# Mutational analysis of a nanobody designed against a Parabacteroides DUF3874 protein

The target is a DUF3874 domain-containing protein from Parabacteroides, possibly a single domain of it.

Target sequence: MPVEEQLFFQYFRLPETGEQGELLPAAEILRRIEQRNKIKSGIRNMALFGRLLLKNNVTKKHTKTGNYYHVIEI

Starting nanobody, numbered sequentially along the chain: QVQLVESGGGLVQAGGSLRLSCAASGFTDDVWRMEWYRQAPGKEREGLALIYTEGHGTRYADSVKGRFTISRDNAKNTVYLQMNSLKPEDTAVYYCNVEEASPDGRLHPYWGQGTQVTVSA

In silico complex, binder last:
Amino acid sequence: MPVEEQLFFQYFRLPETGEQGELLPAAEILRRIEQRNKIKSGIRNMALFGRLLLKNNVTKKHTKTGNYYHVIEI
Amino acid sequence: QVQLVESGGGLVQAGGSLRLSCAASGFTDDVWRMEWYRQAPGKEREGLALIYTEGHGTRYADSVKGRFTISRDNAKNTVYLQMNSLKPEDTAVYYCNVEEASPDGRLHPYWGQGTQVTVSA
Repeated sequence: MPVEEQLFFQYFRLPETGEQGELLPAAEILRRIEQRNKIKSGIRNMALFGRLLLKNNVTKKHTKTGNYYHVIEI
Repeated sequence: QVQLVESGGGLVQAGGSLRLSCAASGFTDDVWRMEWYRQAPGKEREGLALIYTEGHGTRYADSVKGRFTISRDNAKNTVYLQMNSLKPEDTAVYYCNVEEASPDGRLHPYWGQGTQVTVSA
């Protein structure tokens, strides 16, 4: 499992039935991971990070302000 | 202004089938997710099946997987729950939940009034 996937699943998970969750842009997801993990590096390409989220079955919602991802912060 | 109308509930014998409908109207933003819940007397409400409008498919609770199917008619803004192989344990009030997603990603859930499903032995 790539480091980026490990970091994501350390702090986030996918919503299941009965769970509202949040819609967050990829940059905000990364910001929260870096805030909690006290790191500032490793992920610099938001398009690549977004594709990694989709590879892991995170649901994307496209809006006029950009792409949002449906997640639950642990 | 937002209205959700569930229908299709009723009395059915164990092993039978029912199809629930939820007609949704009055939304001003994108309806992005629709879900069926149920609540039996003395129990907590449980989410059963969800469908995303943007092609991310469906998800099911383990208790109904393989027996229930959620589907959507985009033209009518209506969501369905096909319930097969019904058991007395499926007896509950069934609720439609619809979420709008605003342009900035905020989620706004709406709930229907519910429809009773009763499964007799």

All structures and outcomes described here are computed predictions, and none has been confirmed by experiment.

## 1. A49N + D104F

Binder framework residue A49 grazes target T17, while D104 in CDR3 hydrogen-bonds through its backbone to target Y68. In the A49N + D104F variant, the predicted interaction is weakened, so the starting design remains the baseline. N49 stays peripheral, and F104 packs on target T65 without the bond to Y68. Either mutation could be responsible.

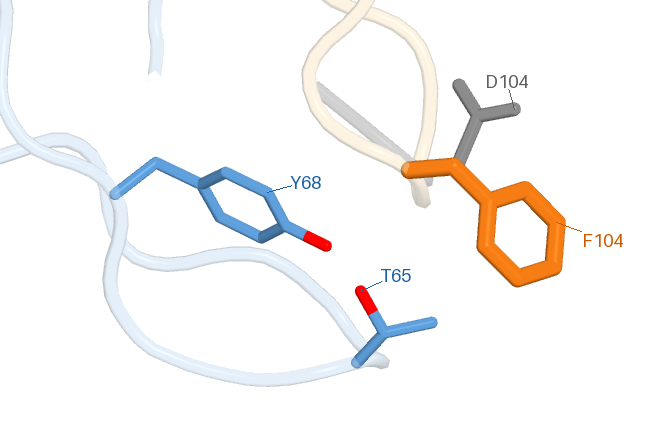
D104F near target T65 and Y68, with the old side chain gray, the new one orange and target residues blue. In every panel, a dashed line is a polar contact in that particular model; the text follows the consensus of the predictions, so the two can differ.

## 2. S102D + G105A

In CDR3, S102 lightly touches target T63, and G105 skims target L23 and Y68. The binder with S102D + G105A is predicted to outbind the baseline and replaces it. D102 remains marginal, but A105 now packs on both L23 and Y68. Its methyl group plausibly fills a small hydrophobic gap, offsetting the loss of D104's bond to Y68 and A101's packing on target K61.

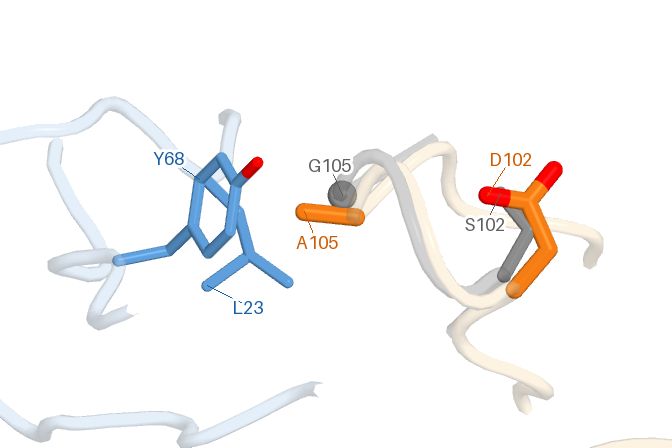
G105A and S102D with target L23 and Y68.

## 3. E99N + P109T

CDR3 residues E99 and P109 each brush target Q20. The E99N + P109T variant is expected to bind much worse and is discarded. N99 has no stable contact, T109 still brushes Q20, and binder E35 stops packing on target T17. These small differences hardly explain the drop; the original residues may support the loop's shape.

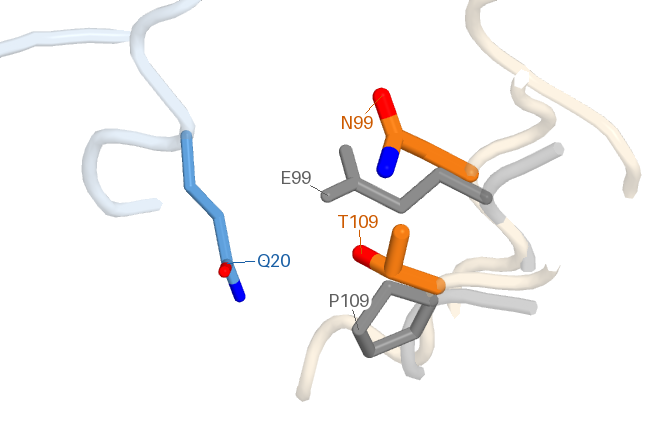
P109T and E99N near target Q20.

## 4. E99D + A105P

Binder E99 lies at the edge of target Q20, and A105 rests on target L23 and Y68. With E99D + A105P, the modelled interaction is greatly weakened, and the baseline stands. Neither new residue holds a contact, and packing on target T17 and K61 is lost elsewhere. Proline may distort CDR3, although shortening E99 could also contribute.

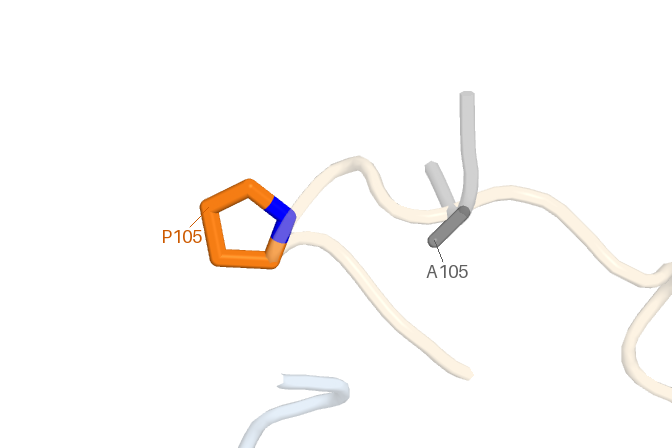
A105P, with the old binder laid onto the new pose and no target residue close enough to draw.

## 5. L50M + L107I

L50 in CDR2 packs on target T17, and L107 in CDR3 on target L23. The L50M + L107I binder outperforms the baseline in the prediction, and both mutations are carried forward. M50 additionally reaches target E16, and I107 adds target Q20. Binder A101 regains target K61, while E35 loses its packing on T17. Broader coverage at either mutated site could explain the gain.

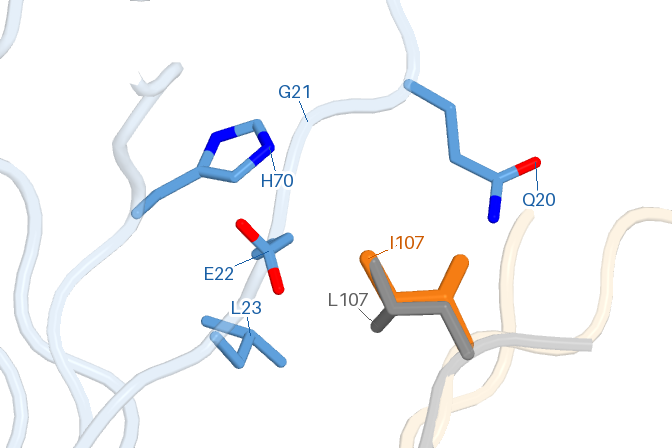
L107I beside target Q20, G21, E22, L23 and H70.

## 6. M50L + A101W

Binder M50 covers target E16 and T17, and A101 sits against target K61. The M50L + A101W variant is predicted to bind far worse and is not kept. L50 gives up E16. W101 spreads over target L23, K61, T63 and Y68, but binder P103 loses its backbone hydrogen bonds to target T63 and T65. The bulky indole probably displaces the loop tip, costing more than its new packing returns.

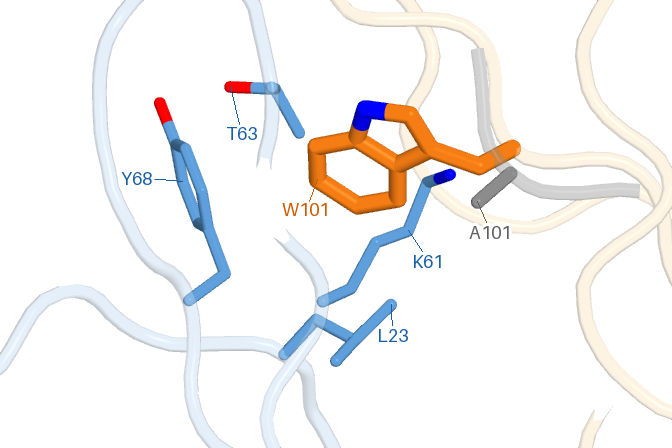
A101W among target L23, K61, T63 and Y68.

## 7. Y52V + I107S

Y52 in CDR2 packs on target T59 and H70 and hydrogen-bonds to H70; I107 covers target Q20 and L23. Under Y52V + I107S, the computed interaction deteriorates sharply, leaving the baseline in place. The complex cannot be modelled with confidence. Both mutations shrink a packing side chain, which may leave too little surface to hold the binder.

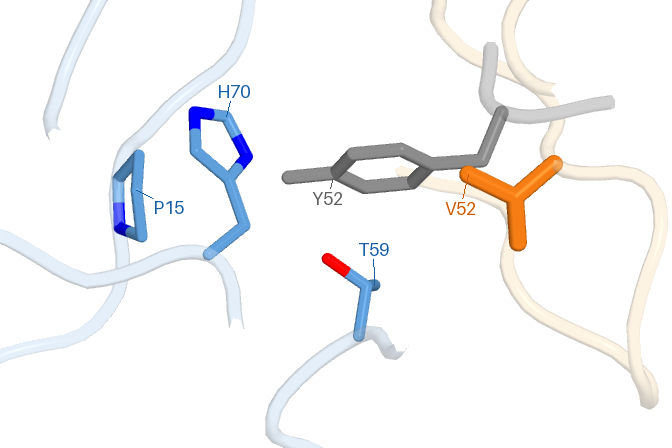
Y52V with target P15, T59 and H70.

## 8. A105G + I107L

Binder A105 and I107 share target L23 and also contact target Y68 and Q20, respectively. Reverted by A105G + I107L, the binder is predicted to underperform the baseline, which is retained. L107 keeps both packing partners and adds a backbone hydrogen bond to Q20, whereas G105 only skims L23 and Y68. The missing methyl group is therefore the likelier cause.

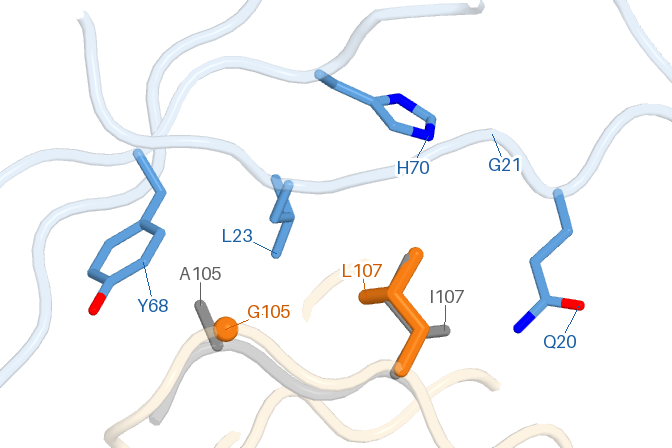
I107L and A105G with target Q20, G21, L23, Y68 and H70.

## 9. G47S + Y52V

Framework G47 forms a backbone hydrogen bond to target T17, and binder Y52 engages target T59 and H70. The G47S + Y52V variant is expected to bind much more weakly and is dropped. No reliable pose emerges, as in variant 7, which points to the shared loss of the aromatic ring. Serine might also crowd T17, but its own effect is unresolved.

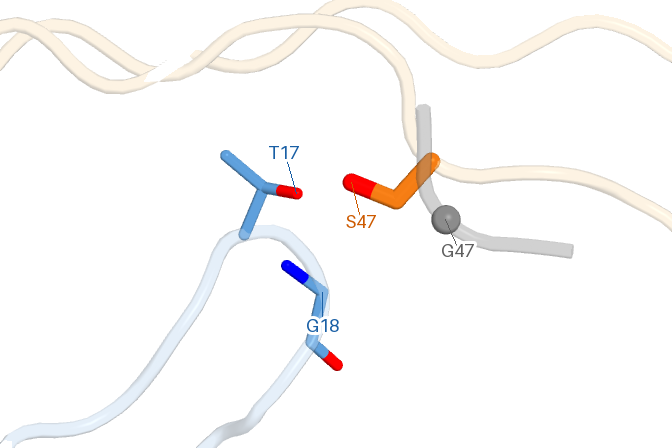
G47S near target T17 and G18.

## 10. D30P + A49V

D30 in CDR1 packs on target K61 and forms a salt bridge with it, while binder A49 grazes target T17. In the D30P + A49V variant, the predicted interaction is weakened, and the baseline is unchanged. P30 scarcely reaches K61, and V49 gains nothing. Removing the carboxylate opposite the lysine is the most direct explanation.

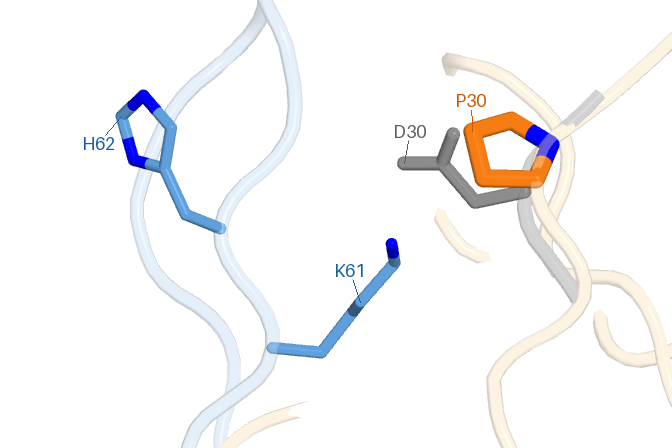
D30P near target K61 and H62.

## 11. D30E + M50Y

Binder D30 pairs with target K61, and M50 lies on target E16 and T17. The binder with D30E + M50Y is predicted to outbind the baseline and takes its place. E30 preserves the salt bridge. Y50 extends the packing to target P15 and hydrogen-bonds to its backbone, while binder R59 gains a salt bridge with E16. Tyrosine seems suited to this loop, offering a flat ring and a hydroxyl, though E30 may share the credit.

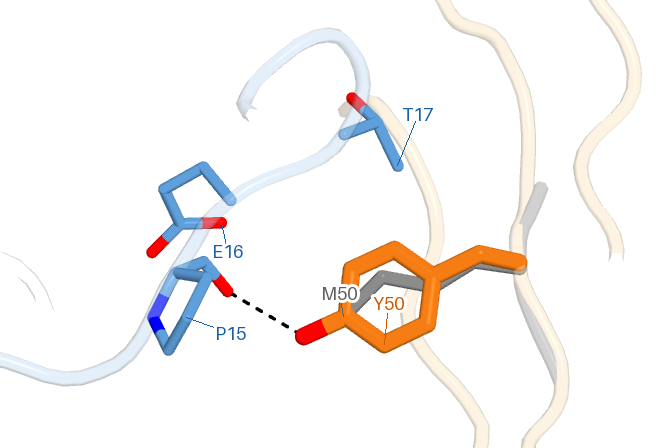
M50Y against target P15, E16 and T17.

## 12. L48K + Y50E

Framework L48 is marginal to target T17, whereas binder Y50 spans target P15 to T17. The L48K + Y50E variant binds far worse in the model and is set aside. K48 stays marginal. E50 keeps T17 and bonds to the backbone of target G18, but loses P15 and E16, and binder E35 loses its own bond to G18. A carboxylate is probably unwelcome near E35 and target E16, and lysine may disturb the framework.

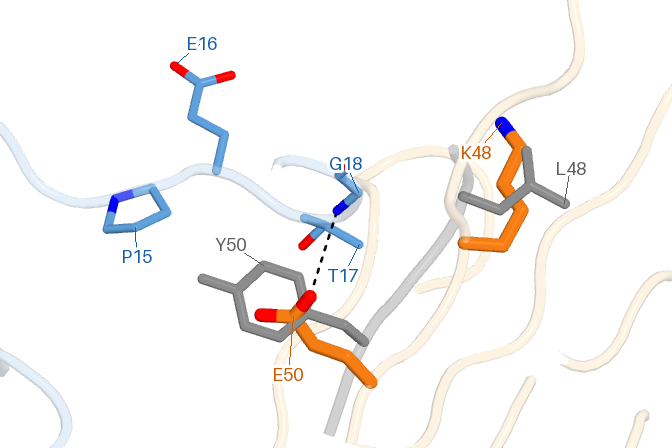
Y50E and L48K with target P15, E16, T17 and G18.

## 13. A49F + P103Q

Binder A49 has only slight contact with target T17, and the backbone of P103 hydrogen-bonds to target T63 and T65. With A49F + P103Q, the predicted interaction is severely weakened, so neither mutation is kept. The resulting pose is uncertain. Position 49 usually faces into the nanobody core, where phenylalanine may not fit, and losing proline could loosen CDR3.

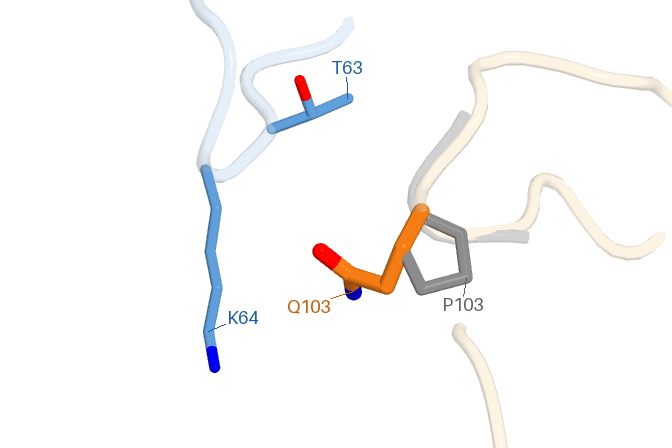
P103Q near target T63 and K64.

## 14. A49Y + A101E

Binder A49 borders target T17, and A101 now only brushes target L23 and K61. The A49Y + A101E binder is predicted to fall far short of the baseline, which stands. Again there is no trustworthy pose, although glutamate might seem a natural partner for K61. Together with variant 13, this suggests that an aromatic residue is too large for position 49, without clearing E101.

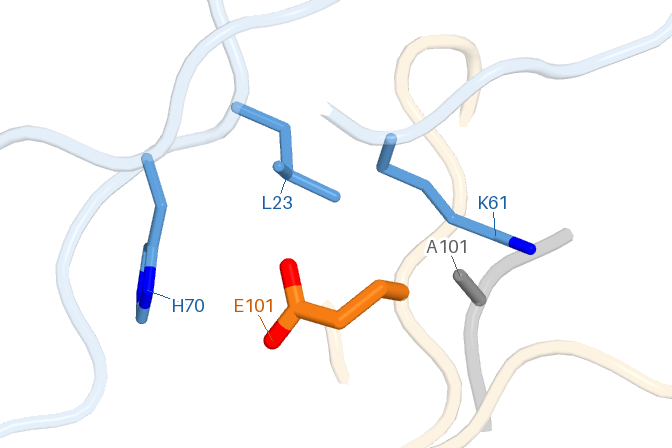
A101E near target L23, K61 and H70, with the variant laid onto the earlier design's pose.

## 15. L48H + Y50N

Binder L48 skims target T17, while Y50 packs along target P15 to T17 and bonds to P15. The L48H + Y50N variant is expected to bind worse and is not adopted. H48 remains peripheral, N50 hardly reaches target E16 and T17, and binder R59 loses its salt bridge to E16. Asparagine appears too short to replace the ring.

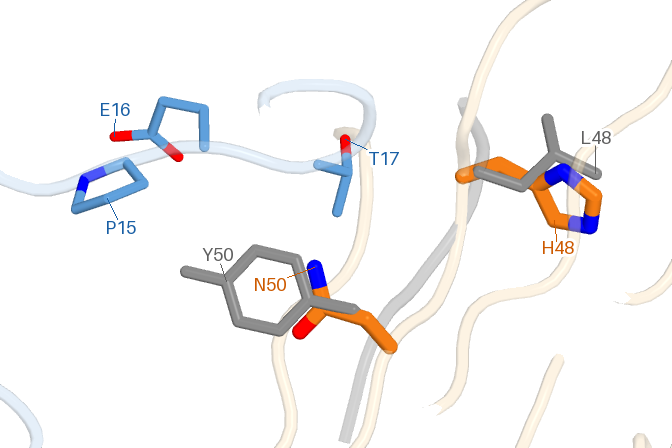
Y50N and L48H with target P15, E16 and T17.

## 16. D104Y + I107F

Binder D104 lightly contacts target T65 and Y68, and I107 packs on target Q20 and L23. After D104Y + I107F, the modelled interaction is much weaker, and the baseline holds. Y104 packs on T65, and F107 covers target Q20 through L23, although binder E35 no longer packs on target T17. The added contacts do not explain the decline; the larger rings may strain CDR3.

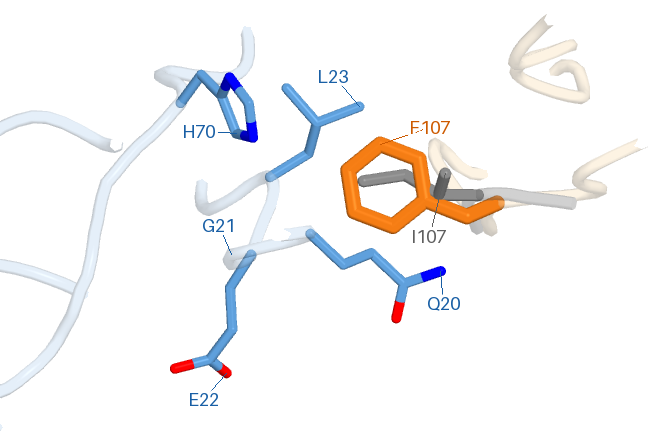
I107F beside target Q20, G21, E22, L23 and H70.

## 17. Y52F + P103I

Binder Y52 packs on target T59 and H70 and bonds to H70, while P103 bonds to target T63 and T65. The binder with Y52F + P103I underperforms the baseline in the prediction and is discarded. F52 retains the packing but lacks the hydrogen bond, and I103 loses both backbone bonds. Either loss could matter, yet the ring seems enough to preserve a defined pose, unlike valine.

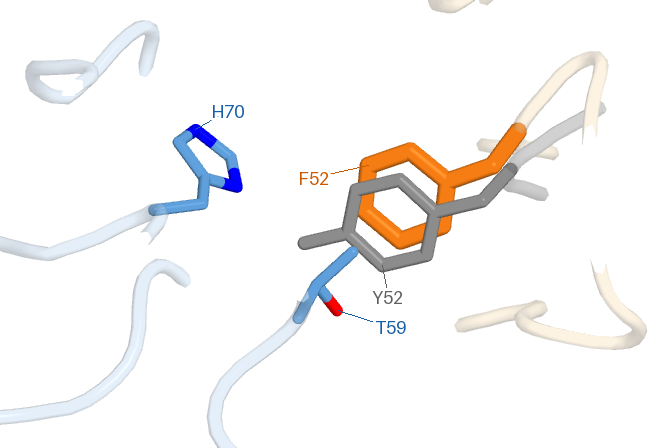
Y52F against target T59 and H70.

## 18. Y52K + I107Y

Binder Y52 sits on target T59 and H70, and I107 on target Q20 and L23. The Y52K + I107Y variant is predicted to bind far worse and is not retained. Its pose is unreliable, as with every non-aromatic residue tried at position 52. Flexible, charged lysine probably cannot reproduce the ring's packing, and Y107 may add crowding.

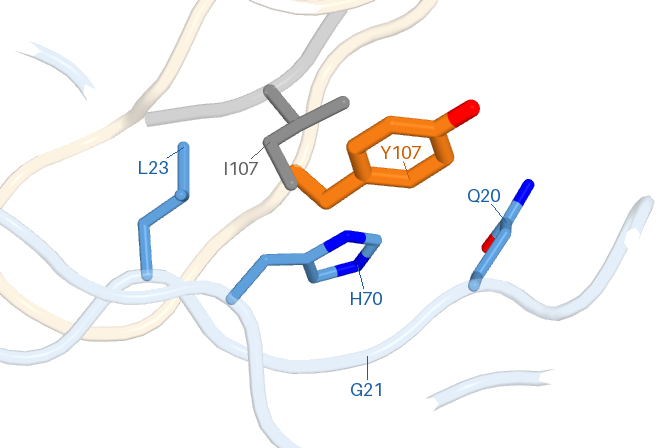
I107Y near target Q20, G21, L23 and H70.

## 19. Y50L + A105G

Binder Y50 covers target P15 to T17, and A105 packs on target L23 and Y68. In the Y50L + A105G variant, the computed interaction is weakened, so the baseline is kept. L50 packs only on T17, binder R59 loses its salt bridge to target E16, and G105 makes only glancing contact. Both reversions remove packing, which likely accounts for the result.

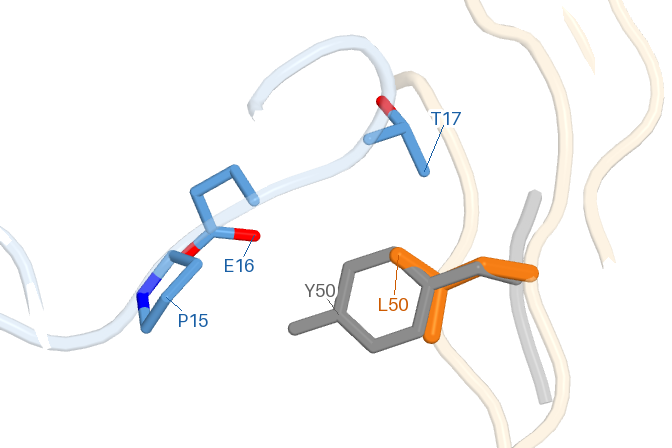
Y50L with target P15, E16 and T17.

## The final design and what the target favors

Variant 11 is the best design overall, carrying D30E + L50Y + S102D + G105A + L107I relative to the start. It is predicted to bind far better than the starting nanobody, with a confidently modelled interface.

Final sequence: QVQLVESGGGLVQAGGSLRLSCAASGFTDEVWRMEWYRQAPGKEREGLAYIYTEGHGTRYADSVKGRFTISRDNAKNTVYLQMNSLKPEDTAVYYCNVEEADPDARIHPYWGQGTQVTVSA

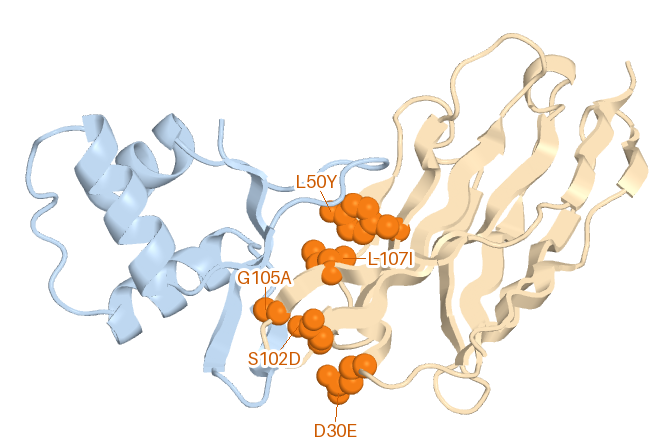
The final complex, with the target pale blue, the binder pale orange and side chains that differ from the start as orange spheres.

Because mutations were always paired, preferences at single positions remain inferences. Along the target's P15 to E19 loop, the predictions favor tyrosine at binder position 50, with R59 pairing with target E16 and binder R33, E35, Y37 and G47 completing the contact. On the target's strands, they favor an aromatic residue at binder position 52, preferably tyrosine, against T59 and H70, and an acid at position 30 facing K61. Binder E54 and W32, never varied, also engage that lysine.

In CDR3, the predictions favor compact side chains: proline at 103 for backbone bonds to target T63 and T65, alanine at 105 against target L23 and Y68, and an aliphatic residue such as isoleucine at 107 against target Q20 and L23. They disfavor large rings at binder positions 49, 101, 104 and 107, proline at 30 or 105, short or acidic residues at 50, and replacement of L48 or E99, even though these two scarcely contact the target.